# Designing a minibinder against 3-phospho-D-glycerate guanylyltransferase

The target is 3-phospho-D-glycerate guanylyltransferase from a Gammaproteobacteria bacterium.

Target sequence: MGFWSDFVKVSIVWAIVPYKEPPFGKSRLSNRLTAAQRTTLASTMLEEVVDALSNSTQISGILLVSDSIHLDEFSHRKNVIVLETQTDNLRDAVTQAALFATNQLNCSTSFIVPADLPLISTEDIDCAIKQHEQVTLIPDVRFKGTNGVIATPPNAFEYVFNGQSFNEHQQNARSAGLRPKSLQIESFAHDVDTFDDLMMVVQLRPESRTSVVYRSLSTSDSSLLEHS

Starting binder: MSEEAATAFRVALIMIFQREGVKIRPDQGEALGRLVERLFDASGRPNARAIISVGSLFDDSPELRRAIERLERLDREEEER

Predicted complex (target, then binder):
């Protein structure tokens, strides 16, 4: 039965990256960083996420979903489509982007990746895609939120992005008749929501672009950075 | 026209649009599909009549007009190859 074509993977994978520019994004950093500093760090982390995804040979392109007016630098990249969001609801924005990928881009598999994962690597991205079957869920360090969703097809189950979503995603996938696989991947586990999260990134990867930018900001206002 | 070719042309069209500053919303997918069908059918090249007929599906704007002009330039360059 040599159907090598049993699984001829005409698998077109698109990453979906929702992005909300400060002051409306990363509000938990606001007690330690100015709006300008939060904007700089958020855009730096977005660049690191987009670069890691762009270097993957498994990903055909990136849907950057945002209401931000400051994404022109990404719209000039050959592999990036910027979709203007029509909603403040992250679940709806991602669902609409996944539908666009399915209907307009012939996407068979979506990989939803938050914009605040400055430690992710192309190797870990590719490894997750290679292990994927129907639904792959990548938790945060606390196993509360979801820092990666791979789905075949896109929108195969109902997404939840409310900060406590990991168990709900497992339940929603099972309710849709699917078998979710959980992959714990350290580089995906360190999303940056609070100042303590940012300090963990600086400690784990002091040479990262996010860490370098943070330290350059801190030398101009060190009093804001001494409170633990 | 194959689905692969239609997809490739749609992506190229989106790239031209966004380079010229035309915003793409998720709900504009059907409008993009209609534009591709008009532009790719007989010749595989853009033409002004097809673009004008789809104008009601996208807001008229300086950005859209520049994107159309760029498509027309690319079509001329393809003929000269």
């Amino acid at each position: 039965m040599g159907f090598w074509s049993d699984f001829v993977k005409v698998s077109i994978v698109w990453a979906i990256v929702p992005y909300k520019e400060p002051p409306f994004g990363k509000s938990r950093l606001s007690n330690r960083l100015t709006a300008a500093q939060r904007t700089t760090l958020a855009s730096t982390m977005l660049e690191e996420v987009v670069d890691a995804l762009s270097n993957s040979t498994q990903i055909s392109g990136i849907l950057l979903v945002s209401d931000s007016i400051h994404l022109d630098e990404f719209s000039h990249r050959k592999n990036v489509i910027v979709l203007e969001t029509q909603t403040d609801n992250l679940r709806d924005a991602v669902t609409q982007a996944a539908l666009f990928a399915t209907n307009q881009l012939n996407c068979s598999t979506s990989f939803i990746v938050p914009a605040d994962l400055p430690l992710i690597s192309t190797e870990d991205i590719d490894c997750a895609i290679k292990q994927h079957e129907q639904v792959t869920l990548i938790p945060d360090v606390r196993f509360k939120g979801t820092n990666g969703v791979i789905a075949t097809p896109p929108n195969a189950f109902e997404y939840v992005f409310n900060g406590q979503s990991f168990n709900e995603h497992q339940q929603n996938a099972r309710s849709a008749g699917l078998r979710p696989k959980s992959l714990q991947i350290e580089s995906f586990a360190h999303d940056v929501d609070t100042f303590d999260d940012l300090m963990m990134v600086v400690q784990l990867r002091p040479e990262s672009r996010t860490s370098v930018v943070y330290r350059s900001l801190s030398t101009s206002d060190s009093s804001l950075l001494e409170h633990s | 026209m194959s689905e692969e070719a239609a997809t490739a042309f749609r992506v190229a069209l989106i790239m031209i649009f966004q380079r010229e500053g035309v915003k793409i919303r998720p709900d504009q997918g059907e409008a993009l599909g209609r534009l591709v069908e008009r532009l790719f059918d007989a010749s595989g090249r853009p033409n002004a009549r097809a673009i004008i007929s789809v104008g009601s599906l996208f807001d008229d704007s300086p950005e859209l007009r520049r994107a159309i002009e760029r498509l027309e330039r690319l079509d001329r360059e393809e003929e000269e190859r």

All structures and binding outcomes below come from computation, and none from measurement.

## I24L and L32Q

The starting binder is our first reference. Its loop residue I24 rests on the target's L83 and F100 and shares a backbone hydrogen bond with E84, while its L32, in helix 2, also lies against F100. This mutant combines I24L and L32Q.

It scores far below the reference and yields no reliable pose. Disturbing the greasy cover over F100 is a plausible cause, though either substitution could be responsible.

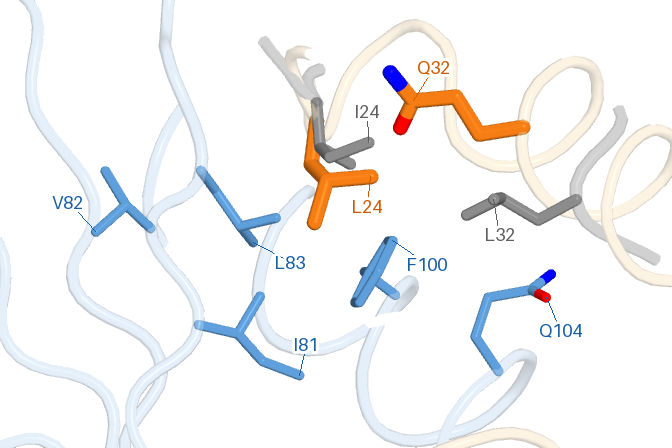
I24L and L32Q near target L83 and F100, with old side chains in gray, new ones in orange and target residues in blue. The close-ups each come from a single predicted structure, whose polar contacts are dashed; the text follows the consensus of the predictions, so the two can differ.

## L32A

Here only the binder's L32, a partner of target F100, changes, becoming alanine.

L32A is predicted to be very harmful. The alanine makes no lasting contact, the pose shifts, and the binder's I14 also loses F100. Leucine's bulk probably helps seat the binder on that aromatic ring.

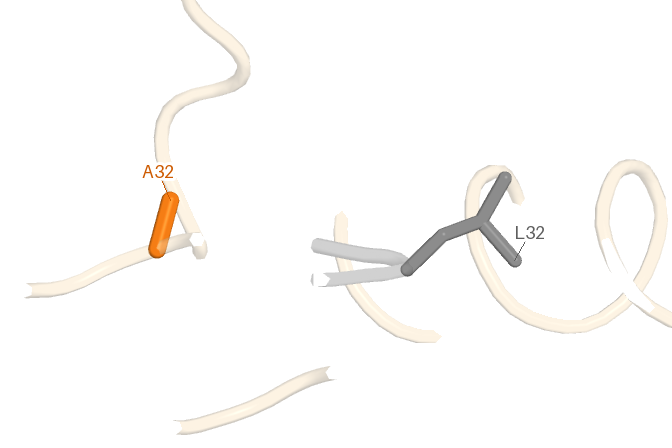
L32A, with the old binder overlaid on the new pose and no target residue near enough to draw.

## E30Q and L32T

Binder E30 only grazes target Q104, whereas L32 leans on F100. The substitutions are E30Q and L32T.

The pair scores below the reference. Q30 brushes the target's N103 and Q104, T32 just reaches Q104, and F100 loses both position 32 and binder I14. The resemblance to L32A points toward the short threonine, without proving it.

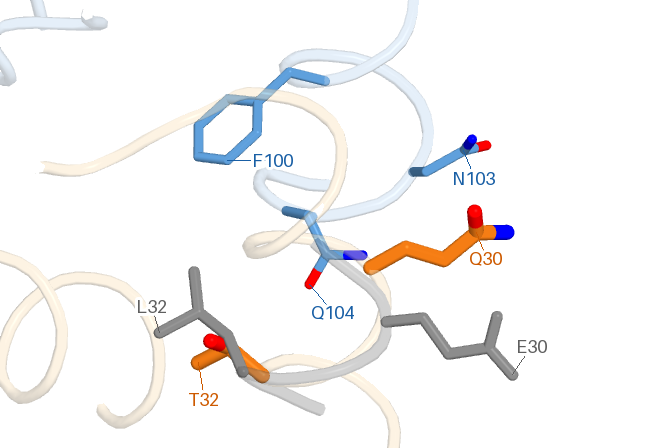
E30Q and L32T beside target F100, N103 and Q104.

## D75V

D75, in the binder's helix 4, has no consistent contact with the target. D75V trades its charge for a small, branched hydrocarbon.

This is predicted to be helpful, and the mutant becomes the reference. The valine makes no consistent contact in this model either, so the contacts leave the gain unexplained.

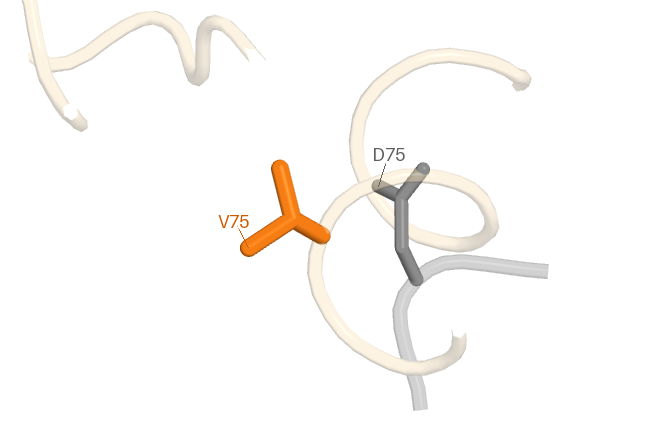
D75V, with no target residue near enough to draw.

## E30A

E30A trims the helix 2 glutamate that skims target Q104.

The substitution is predicted to be harmless but brings no gain, so the reference stays. Alanine skims Q104 too, suggesting that the glutamate contributes little.

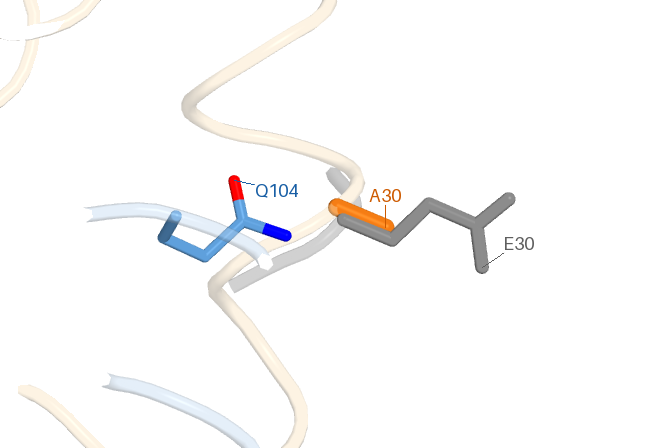
E30A next to target Q104.

## Q18F

From helix 1, binder Q18 hydrogen-bonds to the target backbone at S75, V80 and V82. Q18F replaces its amide with an aromatic ring.

The mutant scores far below the reference. The binder adopts a different pose, with F18 against target T102, P153, P154 and N155. Phenylalanine cannot supply glutamine's hydrogen bonds, which likely anchor the original arrangement.

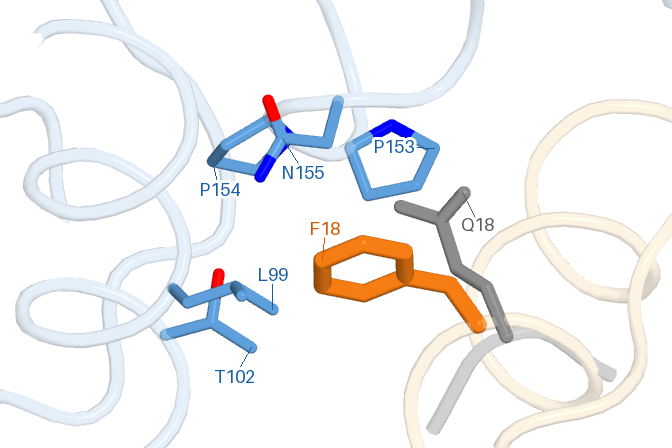
Q18F near target T102, P153, P154 and N155, with the old binder overlaid on the new pose.

## I24V and G33D

Binder I24 touches target L83 and bonds to the E84 backbone, while binder G33, in helix 2, barely reaches Q104. They become valine and aspartate.

Together they score level with the reference, and neither is kept. V24 retains the backbone bond and lies against F100, and D33 hydrogen-bonds to Q104. Both substitutions could be neutral, or their effects could cancel.

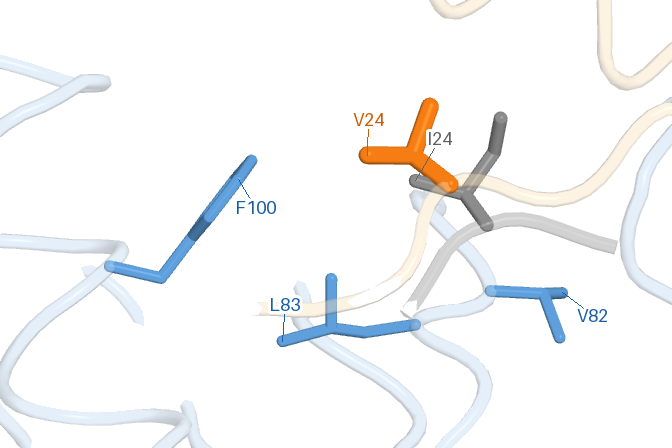
I24V beside target V82, L83 and F100.

## P26A and S43D

Both positions are in binder loops: P26 sits against target L83 and Q96, and S43 has no regular partner. The mutant carries P26A and S43D.

It scores above the reference and takes its place. A26 keeps L83 and gains a backbone hydrogen bond with target E84, while D43 remains unengaged. Unlike proline, alanine has a backbone NH to donate, which may explain the gain, although the pairing prevents assigning credit. Elsewhere, binder A8 and F9 pick up contacts around target W4, F7 and V8.

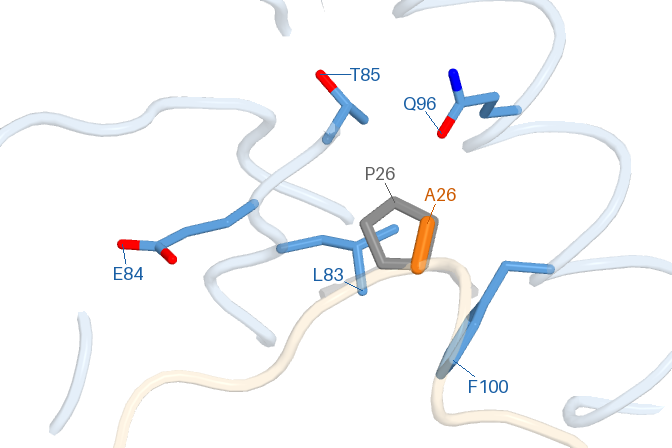
P26A among target L83, E84, T85, Q96 and F100.

## R10Y and A26K

Binder R10, in helix 1, lies along target Q104 and hydrogen-bonds to its backbone. A26 meets the target's L83 and E84. R10Y and A26K change both.

The combination is predicted to be severely harmful, and no dependable pose emerges. Tyrosine may be unable to mimic arginine's flexible reach, or lysine may crowd the loop.

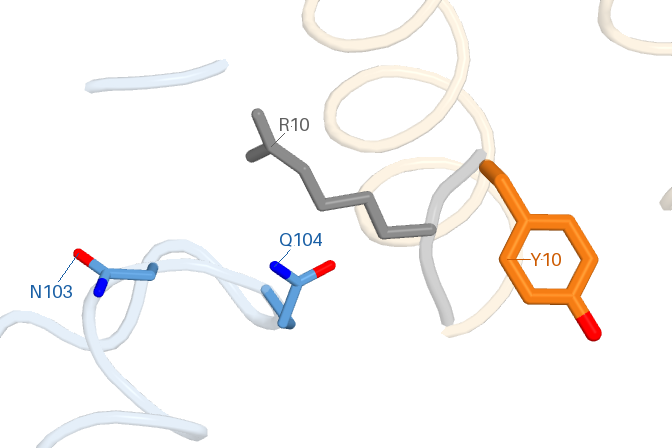
R10Y beside target N103 and Q104.

## G29I and F40L

In the binder's helix 2, G29 lightly touches target F100 and Q104, while its loop residue F40 rests on W4. The substitutions are G29I and F40L.

This mutant falls far below the reference. I29 contacts the target's L99, F100, N103 and Q104, but L40 loses W4, and binder A8 and V11 leave F7. Extra contacts need not mean a better fit: isoleucine may wedge the surfaces apart, or the lost aromatic contact may be the problem.

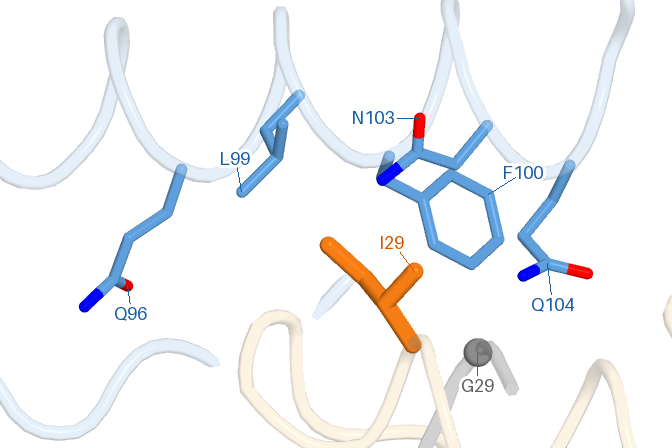
G29I among target Q96, L99, F100, N103 and Q104.

## V75A

In the current reference, binder V75 reaches target W4. V75A shortens it to a methyl group.

The change is predicted to be harmful. A75 loses W4, and binder A8 and V11 again leave target F7. Valine beats both aspartate and alanine here, so a nonpolar side chain large enough to meet the tryptophan seems useful.

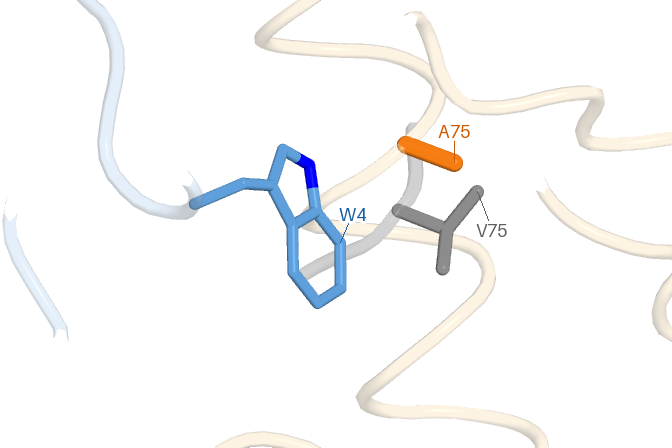
V75A near target W4.

## Q18H and A26K

Binder Q18 bonds to the target backbone at S75, V80 and V82, and A26 sits by L83 and E84. This mutant pairs Q18H with A26K.

It scores far below the reference, with no trustworthy pose. Histidine can form hydrogen bonds, but its ring may not reproduce glutamine's geometry. A26K also appeared in the poorly scoring R10Y mutant, so the blame remains uncertain.

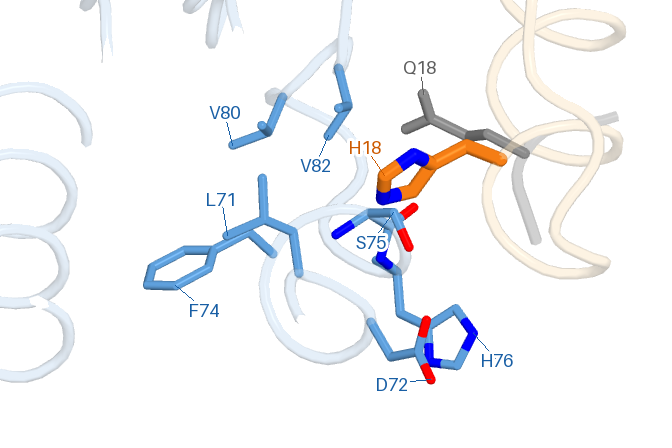
Q18H near target S75, V80 and V82, with the mutant overlaid on the reference pose.

## G33D

G33D now comes alone, at the binder glycine that grazes target Q104.

It is predicted to be helpful, giving a new reference. D33 hydrogen-bonds to Q104, binder I24 and L32 regain F100, and binder K23 bonds to the backbone of target I69. The carboxylate suits glutamine's amide, and replacing glycine may also steady helix 2.

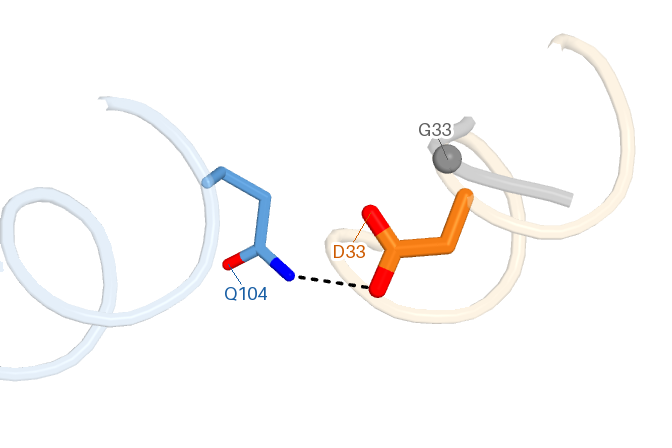
G33D beside target Q104.

## M15Q

The binder's M15, in helix 1, nestles against target F7, K78 and I81. M15Q makes it polar at a similar length.

The mutant scores below the reference. Q15 hydrogen-bonds to the target backbone at R77 and V80 but gives up methionine's packing, and binder A12, I16 and F40 lose W4. The new bonds apparently do not repay the lost nonpolar contact.

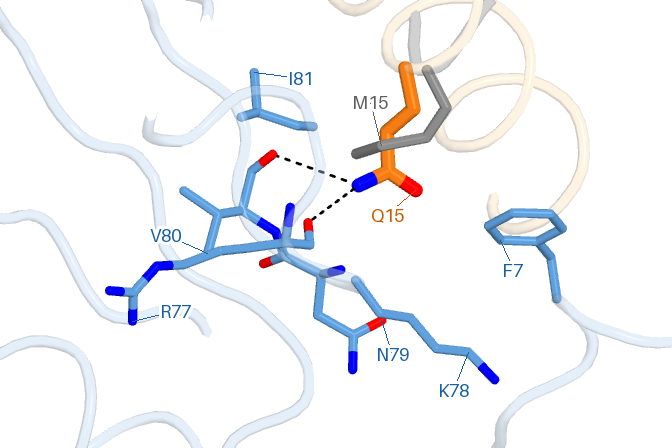
M15Q among target F7, R77, K78, V80 and I81.

## R10K and M15L

Binder R10 bonds to target Q104, and M15 spans F7, K78 and I81. R10K and M15L each preserve the side chain's general character.

Together they are predicted to be harmful. K10 still bonds to Q104, but binder D33 no longer does, and L15 keeps F7 and K78 while missing I81. Either loss could matter, though methionine's flexible, nonpolar reach would fit both this result and M15Q.

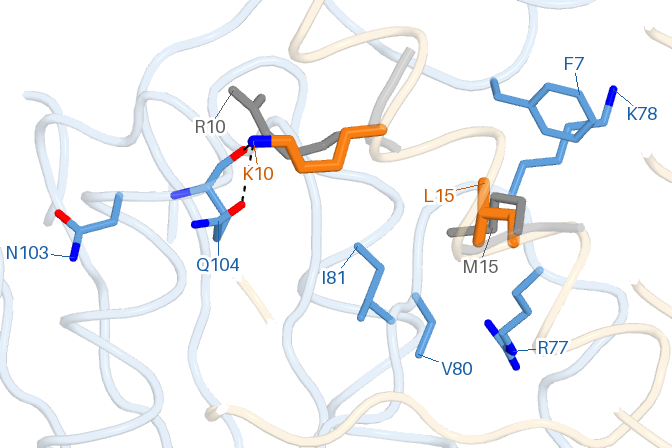
R10K and M15L with target F7, K78, I81, N103 and Q104.

## I24V and D59G

Binder I24 lies on target F100 and bonds to the E84 backbone, while the binder's loop residue D59 has no stable contact. They become valine and glycine.

The result is a score below the reference. V24 keeps both interactions and G59 gains none, yet binder L74 and V75 lose target W4. Local contacts do not explain the drop. I24V may carry a cost that G33D masked earlier, or glycine may loosen the fold.

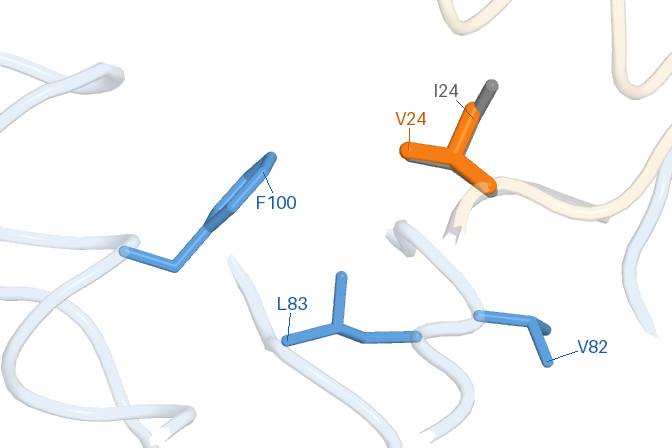
I24V next to target V82, L83 and F100.

## What this target wants

The best design carries P26A, G33D, S43D and D75V. It scores far above the starting binder, with a confidently predicted interface.

Final binder: MSEEAATAFRVALIMIFQREGVKIRADQGEALDRLVERLFDADGRPNARAIISVGSLFDDSPELRRAIERLERLVREEEER

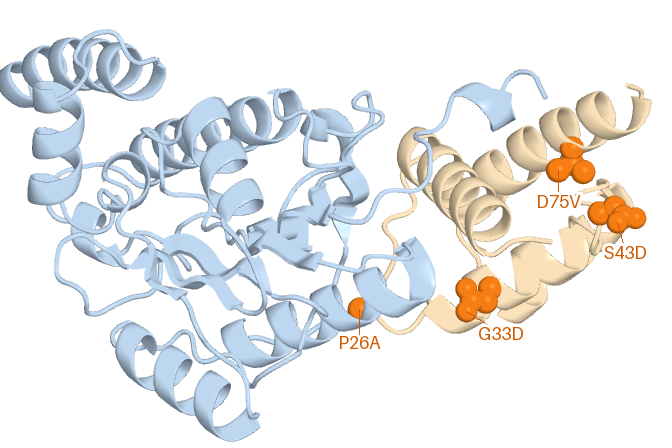
The final complex, with the target in pale blue, the binder in pale orange and the changed side chains as orange spheres.

The predictions favor nonpolar cover for two target patches. Around L83, F100 and I81, the binder uses I14, M15, I24 and L32, with the clearest evidence for leucine at 32 and methionine at 15. Around target F3, W4 and F7, it uses helix 1, F40 and helix 4, where valine is the preferred residue among those tried at 75.

The favored polar contacts are specific. Binder Q18 bonds to the target backbone at V80 and V82, the loop backbone at binder I24 and A26 pairs with target E84, and binder R10 and D33 engage Q104. The binder's position 30, by contrast, tolerates alanine.

The predictions argue against shrinking binder position 32, putting phenylalanine at 18 or making 15 polar. Tyrosine at 10, histidine at 18, lysine at 26, isoleucine at 29 and leucine at 40 also warrant caution, though each was tried only alongside another substitution.